# A nanobody against a Leptobrachium leishanense C-type lectin domain

A glutamate, flanked in sequence by a phenylalanine and a cysteine, sits on a helix of the target, a C-type lectin domain-containing protein from Leptobrachium leishanense. The sequence used may be just one domain of that protein. The binder is a 125-residue nanobody (VHH).

Target sequence: MEHQFIQWFCSTYNSIALHSIKGHIFAYFLLLYWSDLYTLGMLFFPAAPRSSCPPGWFFYKANCYGYFRFRLSWSEAEFECASYGHGAHLASVMDDSEASIIGSHAFAYAATVDIWIGLHDPEQNRRWKWNDGSMFNYRAWENGEPNNQANDEYCGELTIGSRYHKWNDAPCRVQNNFVCKFKP

Starting binder: QVQLVESGGGSVQAGGSLRLSCAASGSTSSIVLMGWFRQAPGKEREGVAALHTDNGRTYYANSVKGRFTVSLDNAKNTVYLQMNSLKPEDTALYYCAARGGPVLRPGGLEIEYYWGQGTQVTVSA

The two are predicted to dock like this:
């Protein structure tokens, strides 16, 4: 079973399981054996609310987020996000709470590389922007960043060393994992 | 393997129109997404428009919505970019891009991007 498929499958059904029926004892945890449970889901998940996010994406404060372990350049990752529909882009990060949710989720998936977010300097003039058009007011740069090393760093990434809570500028051609975001 | 060949670039005055074409050849049945990127001198490459080959769903960068239209001719495996109301800011090298379906590699499923060599679009004031 491919790692991405398992991750997608588990994330989808974990969201549903968190809305389990109160006070009823149907041996819920004994039926979480993934193959049997998900084929019988209608019998053990009565009338649960539909997720507003695509399969494998997680929900937080009216947004859907997708973490992807493909290694792509910033431009390829942005294109890939757009290909998933719903107006998706590489994720903007608007405050500490959002940074924490994205960082904790990415770290829990045992990510081993930095992660592209929608942060970039498209005019190469030190005016950083979110590609989804969000206002650039929140700052979470690593200490000493952005340093524009070698005059070649115009894309923003979450750093593994900060457990994905802080940003670094990096060459846009570097191949990283990435996070997509959209508002359903 | 997939090869992408762009055509239709050229020079035009602001307000004018151009139509870009991208013909795909080779293992084209594996292509699930086709689209267009552009890169102006001294700027990063940016996505312009994309189209899903299975259901026809399209996406556009905000800077081109309402002016550009992406379409696909399945019989010719050719994607088009109709560019209307062109502005000097649209001046760039335009690349066709295609994404194949997942391939199994050591370490799991991966995806692969194919790129054309680009066609120049120049919009004069």

All structures here are computed, and every reported effect rests on a model's rating of the predicted interface, not on a measurement. Residues are numbered sequentially along each chain, without an antibody numbering scheme. Every change is made in the binder, and each trial is built on and compared with the reference, the best design so far. The first reference is the starting binder, which has no reliable predicted pose.

## Binder CDR2 and CDR3

Trial 1 combines p.Tyr59Gln in CDR2 with p.Leu104Tyr in CDR3, and ranks worse. One position loses an aromatic ring and the other gains one. The model cannot place the binder with confidence before or after, so contacts offer no explanation.

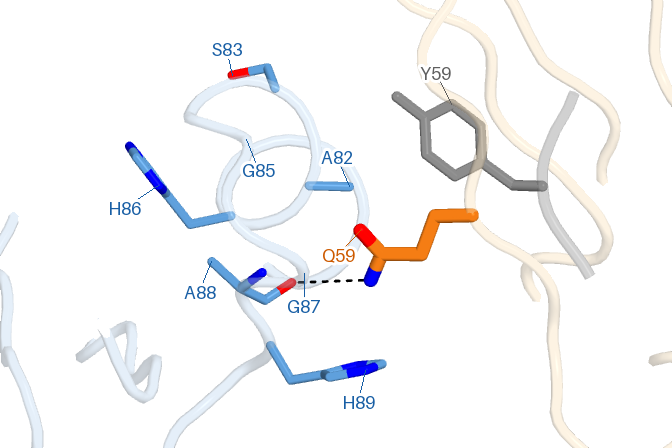
p.Tyr59Gln with target Ala82, Ser83 and Gly85 to His89; in close-ups the old side chain is gray, the new one orange and the target blue. Each close-up shows one of several predicted models, with close polar atoms joined by dashes; the text follows the consensus of the predictions, so the two can differ.

In trial 2, p.His52Ile in CDR2 and p.Arg99Ile in CDR3 also rank worse. Two polar side chains become branched hydrocarbons, and the pose remains uncertain.

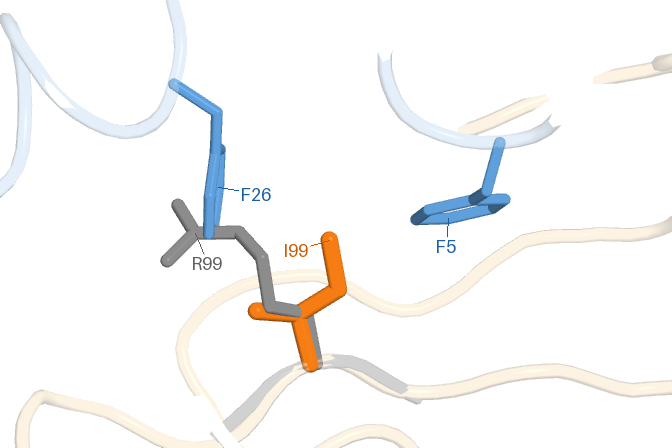
p.Arg99Ile with target Phe5 and Phe26, the old binder laid onto the new pose.

Trial 3 pairs p.Arg99Lys with p.Ile111Trp, both in CDR3, and the design ranks worse. Lysine keeps the positive charge and tryptophan adds bulk, but there is no dependable pose in which to judge either.

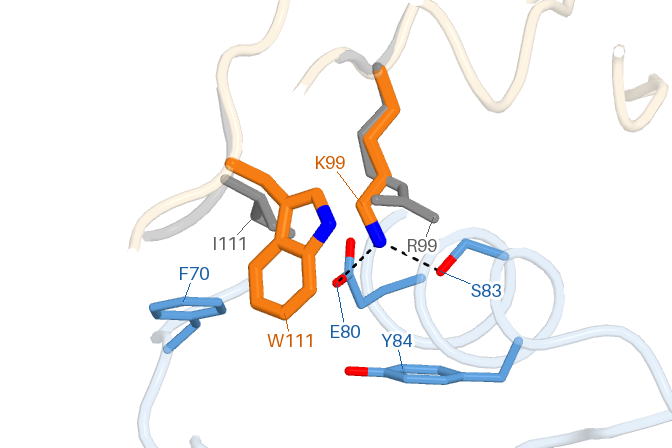
p.Ile111Trp and p.Arg99Lys with target Phe70, Glu80, Ser83 and Tyr84.

Alone, p.Arg99Phe ranks worse in trial 4. This suggests that arginine suits the position better than an uncharged ring, though the unresolved pose cannot show why. The starting binder is still the reference.

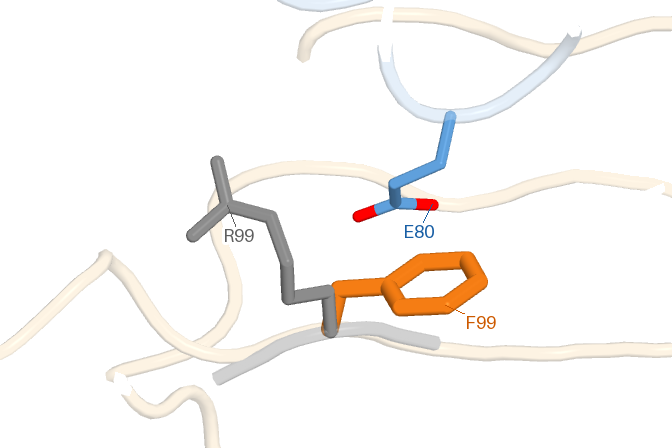
p.Arg99Phe with target Glu80.

## Binder CDR1, CDR3 and the target helix

Trial 5 introduces p.Leu33Arg in CDR1 and p.Glu112Arg in CDR3; it ranks better and becomes the reference. The model now gives a confident pose. Binder Arg33 forms a salt bridge with target Glu80, the helix glutamate, and both hydrogen-bonds to and rests against target Ser83. Binder Arg112 has no consistent partner.

Arginine offers a long reach and a positive charge that leucine lacks, so Arg33 plausibly helps locate the binder on the helix. The changes are not tested separately, however, and the charge reversal at 112 may also matter.

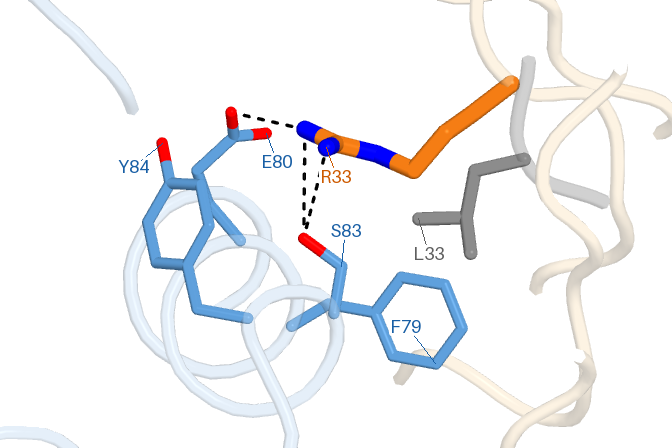
p.Leu33Arg with target Phe79, Glu80, Ser83 and Tyr84.

With p.Gly101Asn in CDR3, trial 6 ranks better, and the change is kept. Neither residue makes lasting contact with the target, but the pose moves. Binder Phe37 now packs against target Glu76, binder Arg99 against target Glu80, and binder Leu109 forms a main-chain hydrogen bond with the backbone of target Arg69. Packing is lost between binder Arg33, Ile111 and Trp115 and target Ser83, Leu72 and Glu76, respectively. Asparagine is less flexible than glycine, so it may act indirectly by shaping the loop.

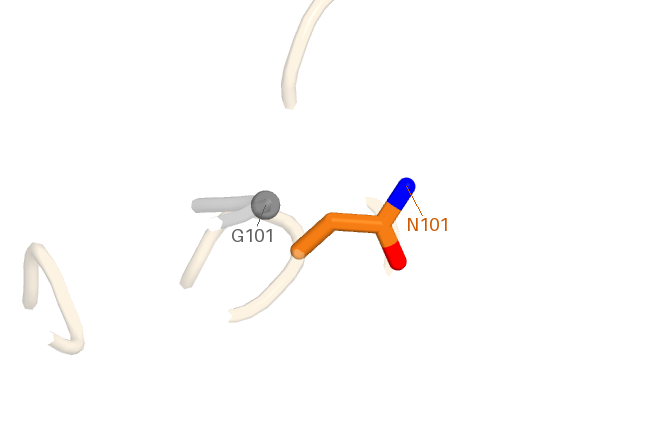
p.Gly101Asn, with no target residue near enough to be drawn.

## Binder CDR3 and the target surface around Phe70

Trial 7, p.Arg105Tyr with p.Tyr113Phe, ranks worse. Binder position 105 only grazes target Arg69 in either form. Binder Tyr113 packs against target Phe70 and Glu80 and hydrogen-bonds to the latter, whereas Phe113, without the hydroxyl, keeps only Phe70. Binder Glu110 gains contact with target Arg69. The missing hydrogen bond is a possible cost, but it cannot be separated from the change at 105, and neither change is kept.

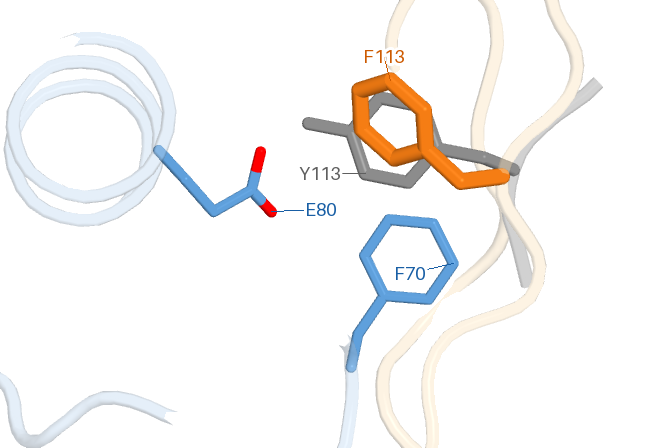
p.Tyr113Phe with target Phe70 and Glu80.

In trial 8, p.Arg99Asn and p.Ile111Val together rank better, giving a new reference. Binder Asn99 gives up arginine's salt bridge and packing with target Glu80. The smaller Val111 also leaves Glu80 while staying against target Phe68 and Phe70. Binder Arg105 settles against target Arg69, and binder Phe37 loses target Glu76.

These mostly lost contacts do not readily explain the gain. Valine may fit the aromatic patch without pressing a hydrocarbon against the acid, but this trial does not isolate that effect.

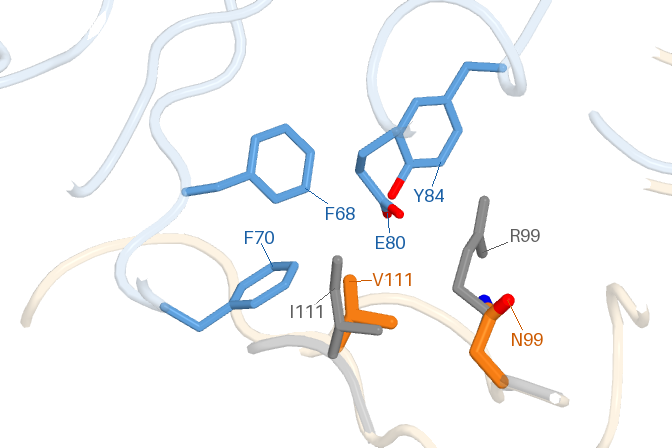
p.Ile111Val and p.Arg99Asn with target Phe68, Phe70, Glu80 and Tyr84.

Trial 9 adds p.Val32Ala in CDR1 and p.Pro102Ile in CDR3. It ranks better, and both carry forward. Binder position 32 makes no stable target contact before or after. Binder Pro102 touches target Tyr84, while Ile102 reaches Phe68 as well. Binder Phe37 regains target Glu76, and binder Arg57 hydrogen-bonds to the backbone of target Ser83. A branched hydrophobic side chain suits two aromatic neighbours, and removing proline frees the backbone, although Ala32 may share the credit.

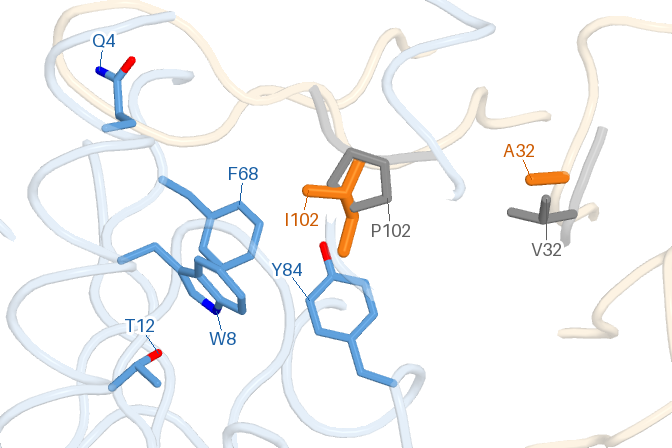
p.Pro102Ile and p.Val32Ala with target Gln4, Trp8, Thr12, Phe68 and Tyr84.

## Binder position 99 and target Glu80

Trial 10 makes the reversion p.Asn99Arg, which ranks better and becomes the reference. Where asparagine has no regular partner, arginine packs against target Glu80 and restores the salt bridge. The pose shifts: binder Phe37 gains target Ser75, and binder Glu44 leaves target Arg173 to pack against Trp74 and hydrogen-bond to His120. Binder Arg33 loses its hydrogen bond to target Ser83, and binder Arg45 its salt bridge to target Glu76.

This single change supports pairing a second arginine with the glutamate. It also suggests that trial 8 gains from Val111 despite Asn99, although the two backgrounds differ.

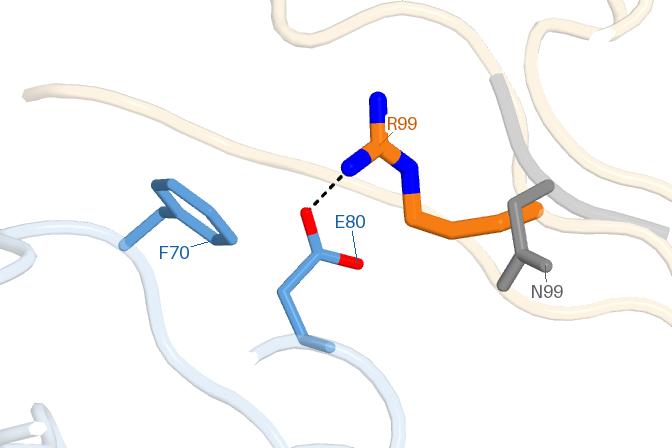
p.Asn99Arg with target Phe70 and Glu80.

## Binder position 59 and the target helix

Trial 11 combines p.Ala50Ile and p.Tyr59Asp in CDR2, and ranks far worse. Binder position 50 touches target Phe79 with either side chain. Binder Tyr59 lies across target Phe79, Ala82 and Ser83, but Asp59 holds none of them. The pose moves, and binder Glu44 trades target Trp74 and His120 for Cys172. A short, charged side chain seems a poor cover for this largely nonpolar patch, though the bulk of Ile50 may contribute.

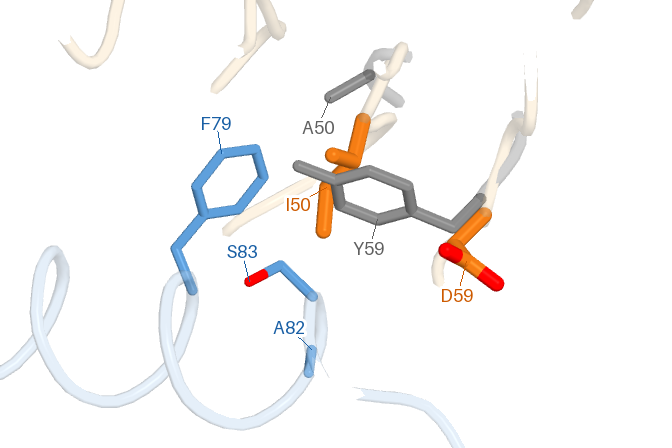
p.Tyr59Asp and p.Ala50Ile with target Phe79, Ala82 and Ser83.

On its own, p.Tyr59Ser ranks far worse in trial 12. Serine loses target Phe79 and only brushes Ala82 and Ser83. As the binder shifts, its Glu44 loses target Trp74 and its Leu109 loses target Phe70. Binder Arg33 and Tyr113 regain hydrogen bonds to target Ser83 and Glu80, respectively, as they also do in trial 11, without rescuing the design. A hydroxyl alone apparently cannot replace the tyrosine's broad packing.

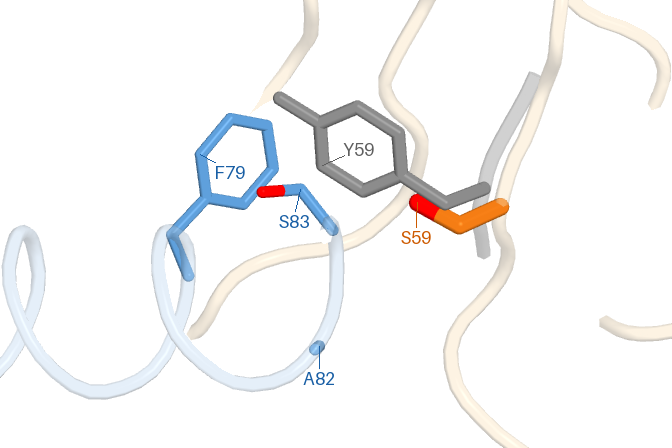
p.Tyr59Ser with target Phe79, Ala82 and Ser83.

Trial 13 carries p.Arg33Thr and p.Tyr59Phe, and the pair ranks far worse. Binder Phe59 keeps all of tyrosine's packing partners, while Thr33 loses the salt bridge to target Glu80 and finds no replacement. In the altered pose, binder Tyr113 hydrogen-bonds to target Glu80 and binder Leu109 leaves target Phe70. The lost charge pair is the likelier cause, but a role for the Tyr59 hydroxyl is not excluded.

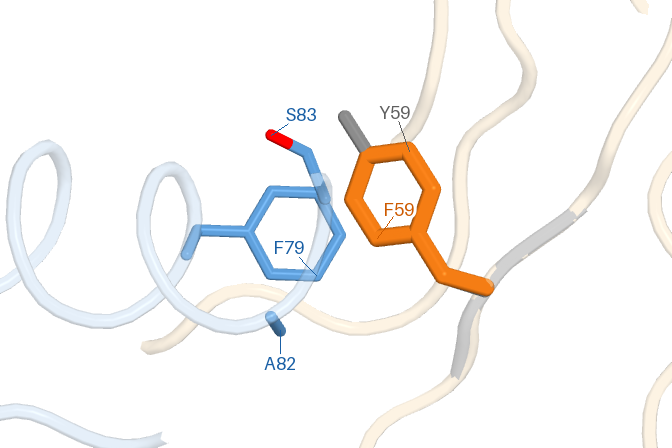
p.Tyr59Phe with target Phe79, Ala82 and Ser83.

In trial 14, p.Tyr59Gly ranks far worse. With no side chain, the position retains only a faint contact with target Ala82. The binder repositions, bringing its Ala50 against target Ala82 and Ser83 and restoring the Arg33 hydrogen bond to Ser83, while its Glu44 loses target Trp74 and His120. As with serine, removing the ring appears to unsettle distant parts of the interface.

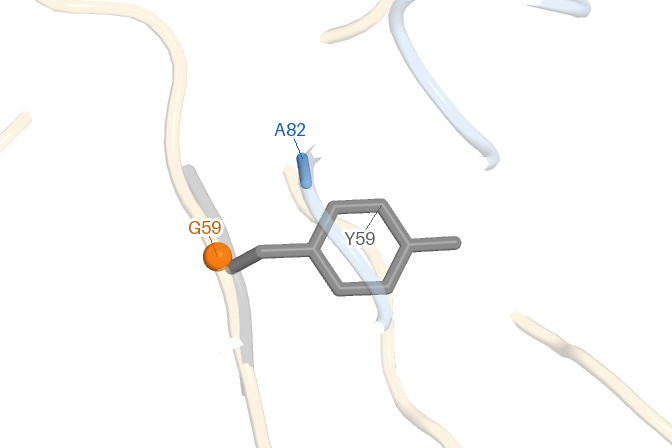
p.Tyr59Gly with target Ala82.

Trial 15, p.Tyr59Thr with p.Ile102Tyr, ranks far worse. Binder Thr59 still touches target Phe79, Ala82 and Ser83. Binder Ile102, which lies against target Phe70 in this reference, gives way to a tyrosine that packs against Phe68 and Tyr84 and hydrogen-bonds to Glu80. The pose shifts, undoing the trial 10 gains of binder Phe37 and Glu44 and restoring the contacts lost there. Threonine may cover the helix too thinly, or Tyr102 may displace the binder; the trial cannot distinguish these.

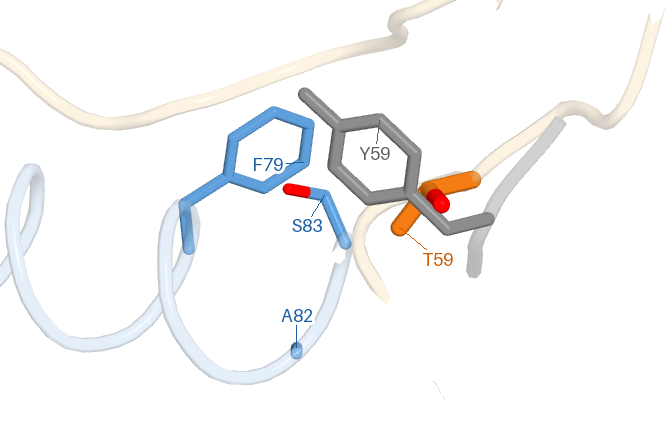
p.Tyr59Thr with target Phe79, Ala82 and Ser83.

## The whole interface

The best design is the reference from trial 10, which ranks far better than the start and has a confidently predicted interface. It carries p.Val32Ala, p.Leu33Arg, p.Gly101Asn, p.Pro102Ile, p.Ile111Val and p.Glu112Arg, with the original Arg99 restored.

Final binder: QVQLVESGGGSVQAGGSLRLSCAASGSTSSIARMGWFRQAPGKEREGVAALHTDNGRTYYANSVKGRFTVSLDNAKNTVYLQMNSLKPEDTALYYCAARGNIVLRPGGLEVRYYWGQGTQVTVSA

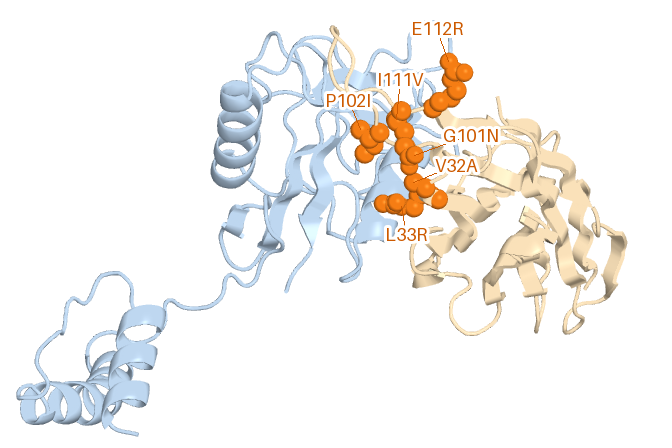
The final complex, with the target pale blue, the binder pale orange and side chains that differ from the start as orange spheres.

The predictions favor arginines at binder positions 33 and 99, both paired with target Glu80, and tyrosine at 59 across target Phe79, Ala82 and Ser83. Binder His52 and Arg57 add hydrogen bonds to the Ser83 backbone. In CDR3, the favored design sets aliphatic Ile102, Leu109 and Val111 against target Phe70, with Tyr113 on target Leu72 and Glu76. The framework extends the interface: binder Phe37 and Trp115 lie on the helix, and binder Glu44 meets target Trp74, His120 and Pro122. Asparagine is favored over glycine at binder position 101, even without direct contact.

The predictions argue against small side chains at binder position 59 and against giving up either charge pair with target Glu80. Extra hydrogen bonds are not enough to justify a change, since designs that gain them while losing Tyr59 all rank far worse.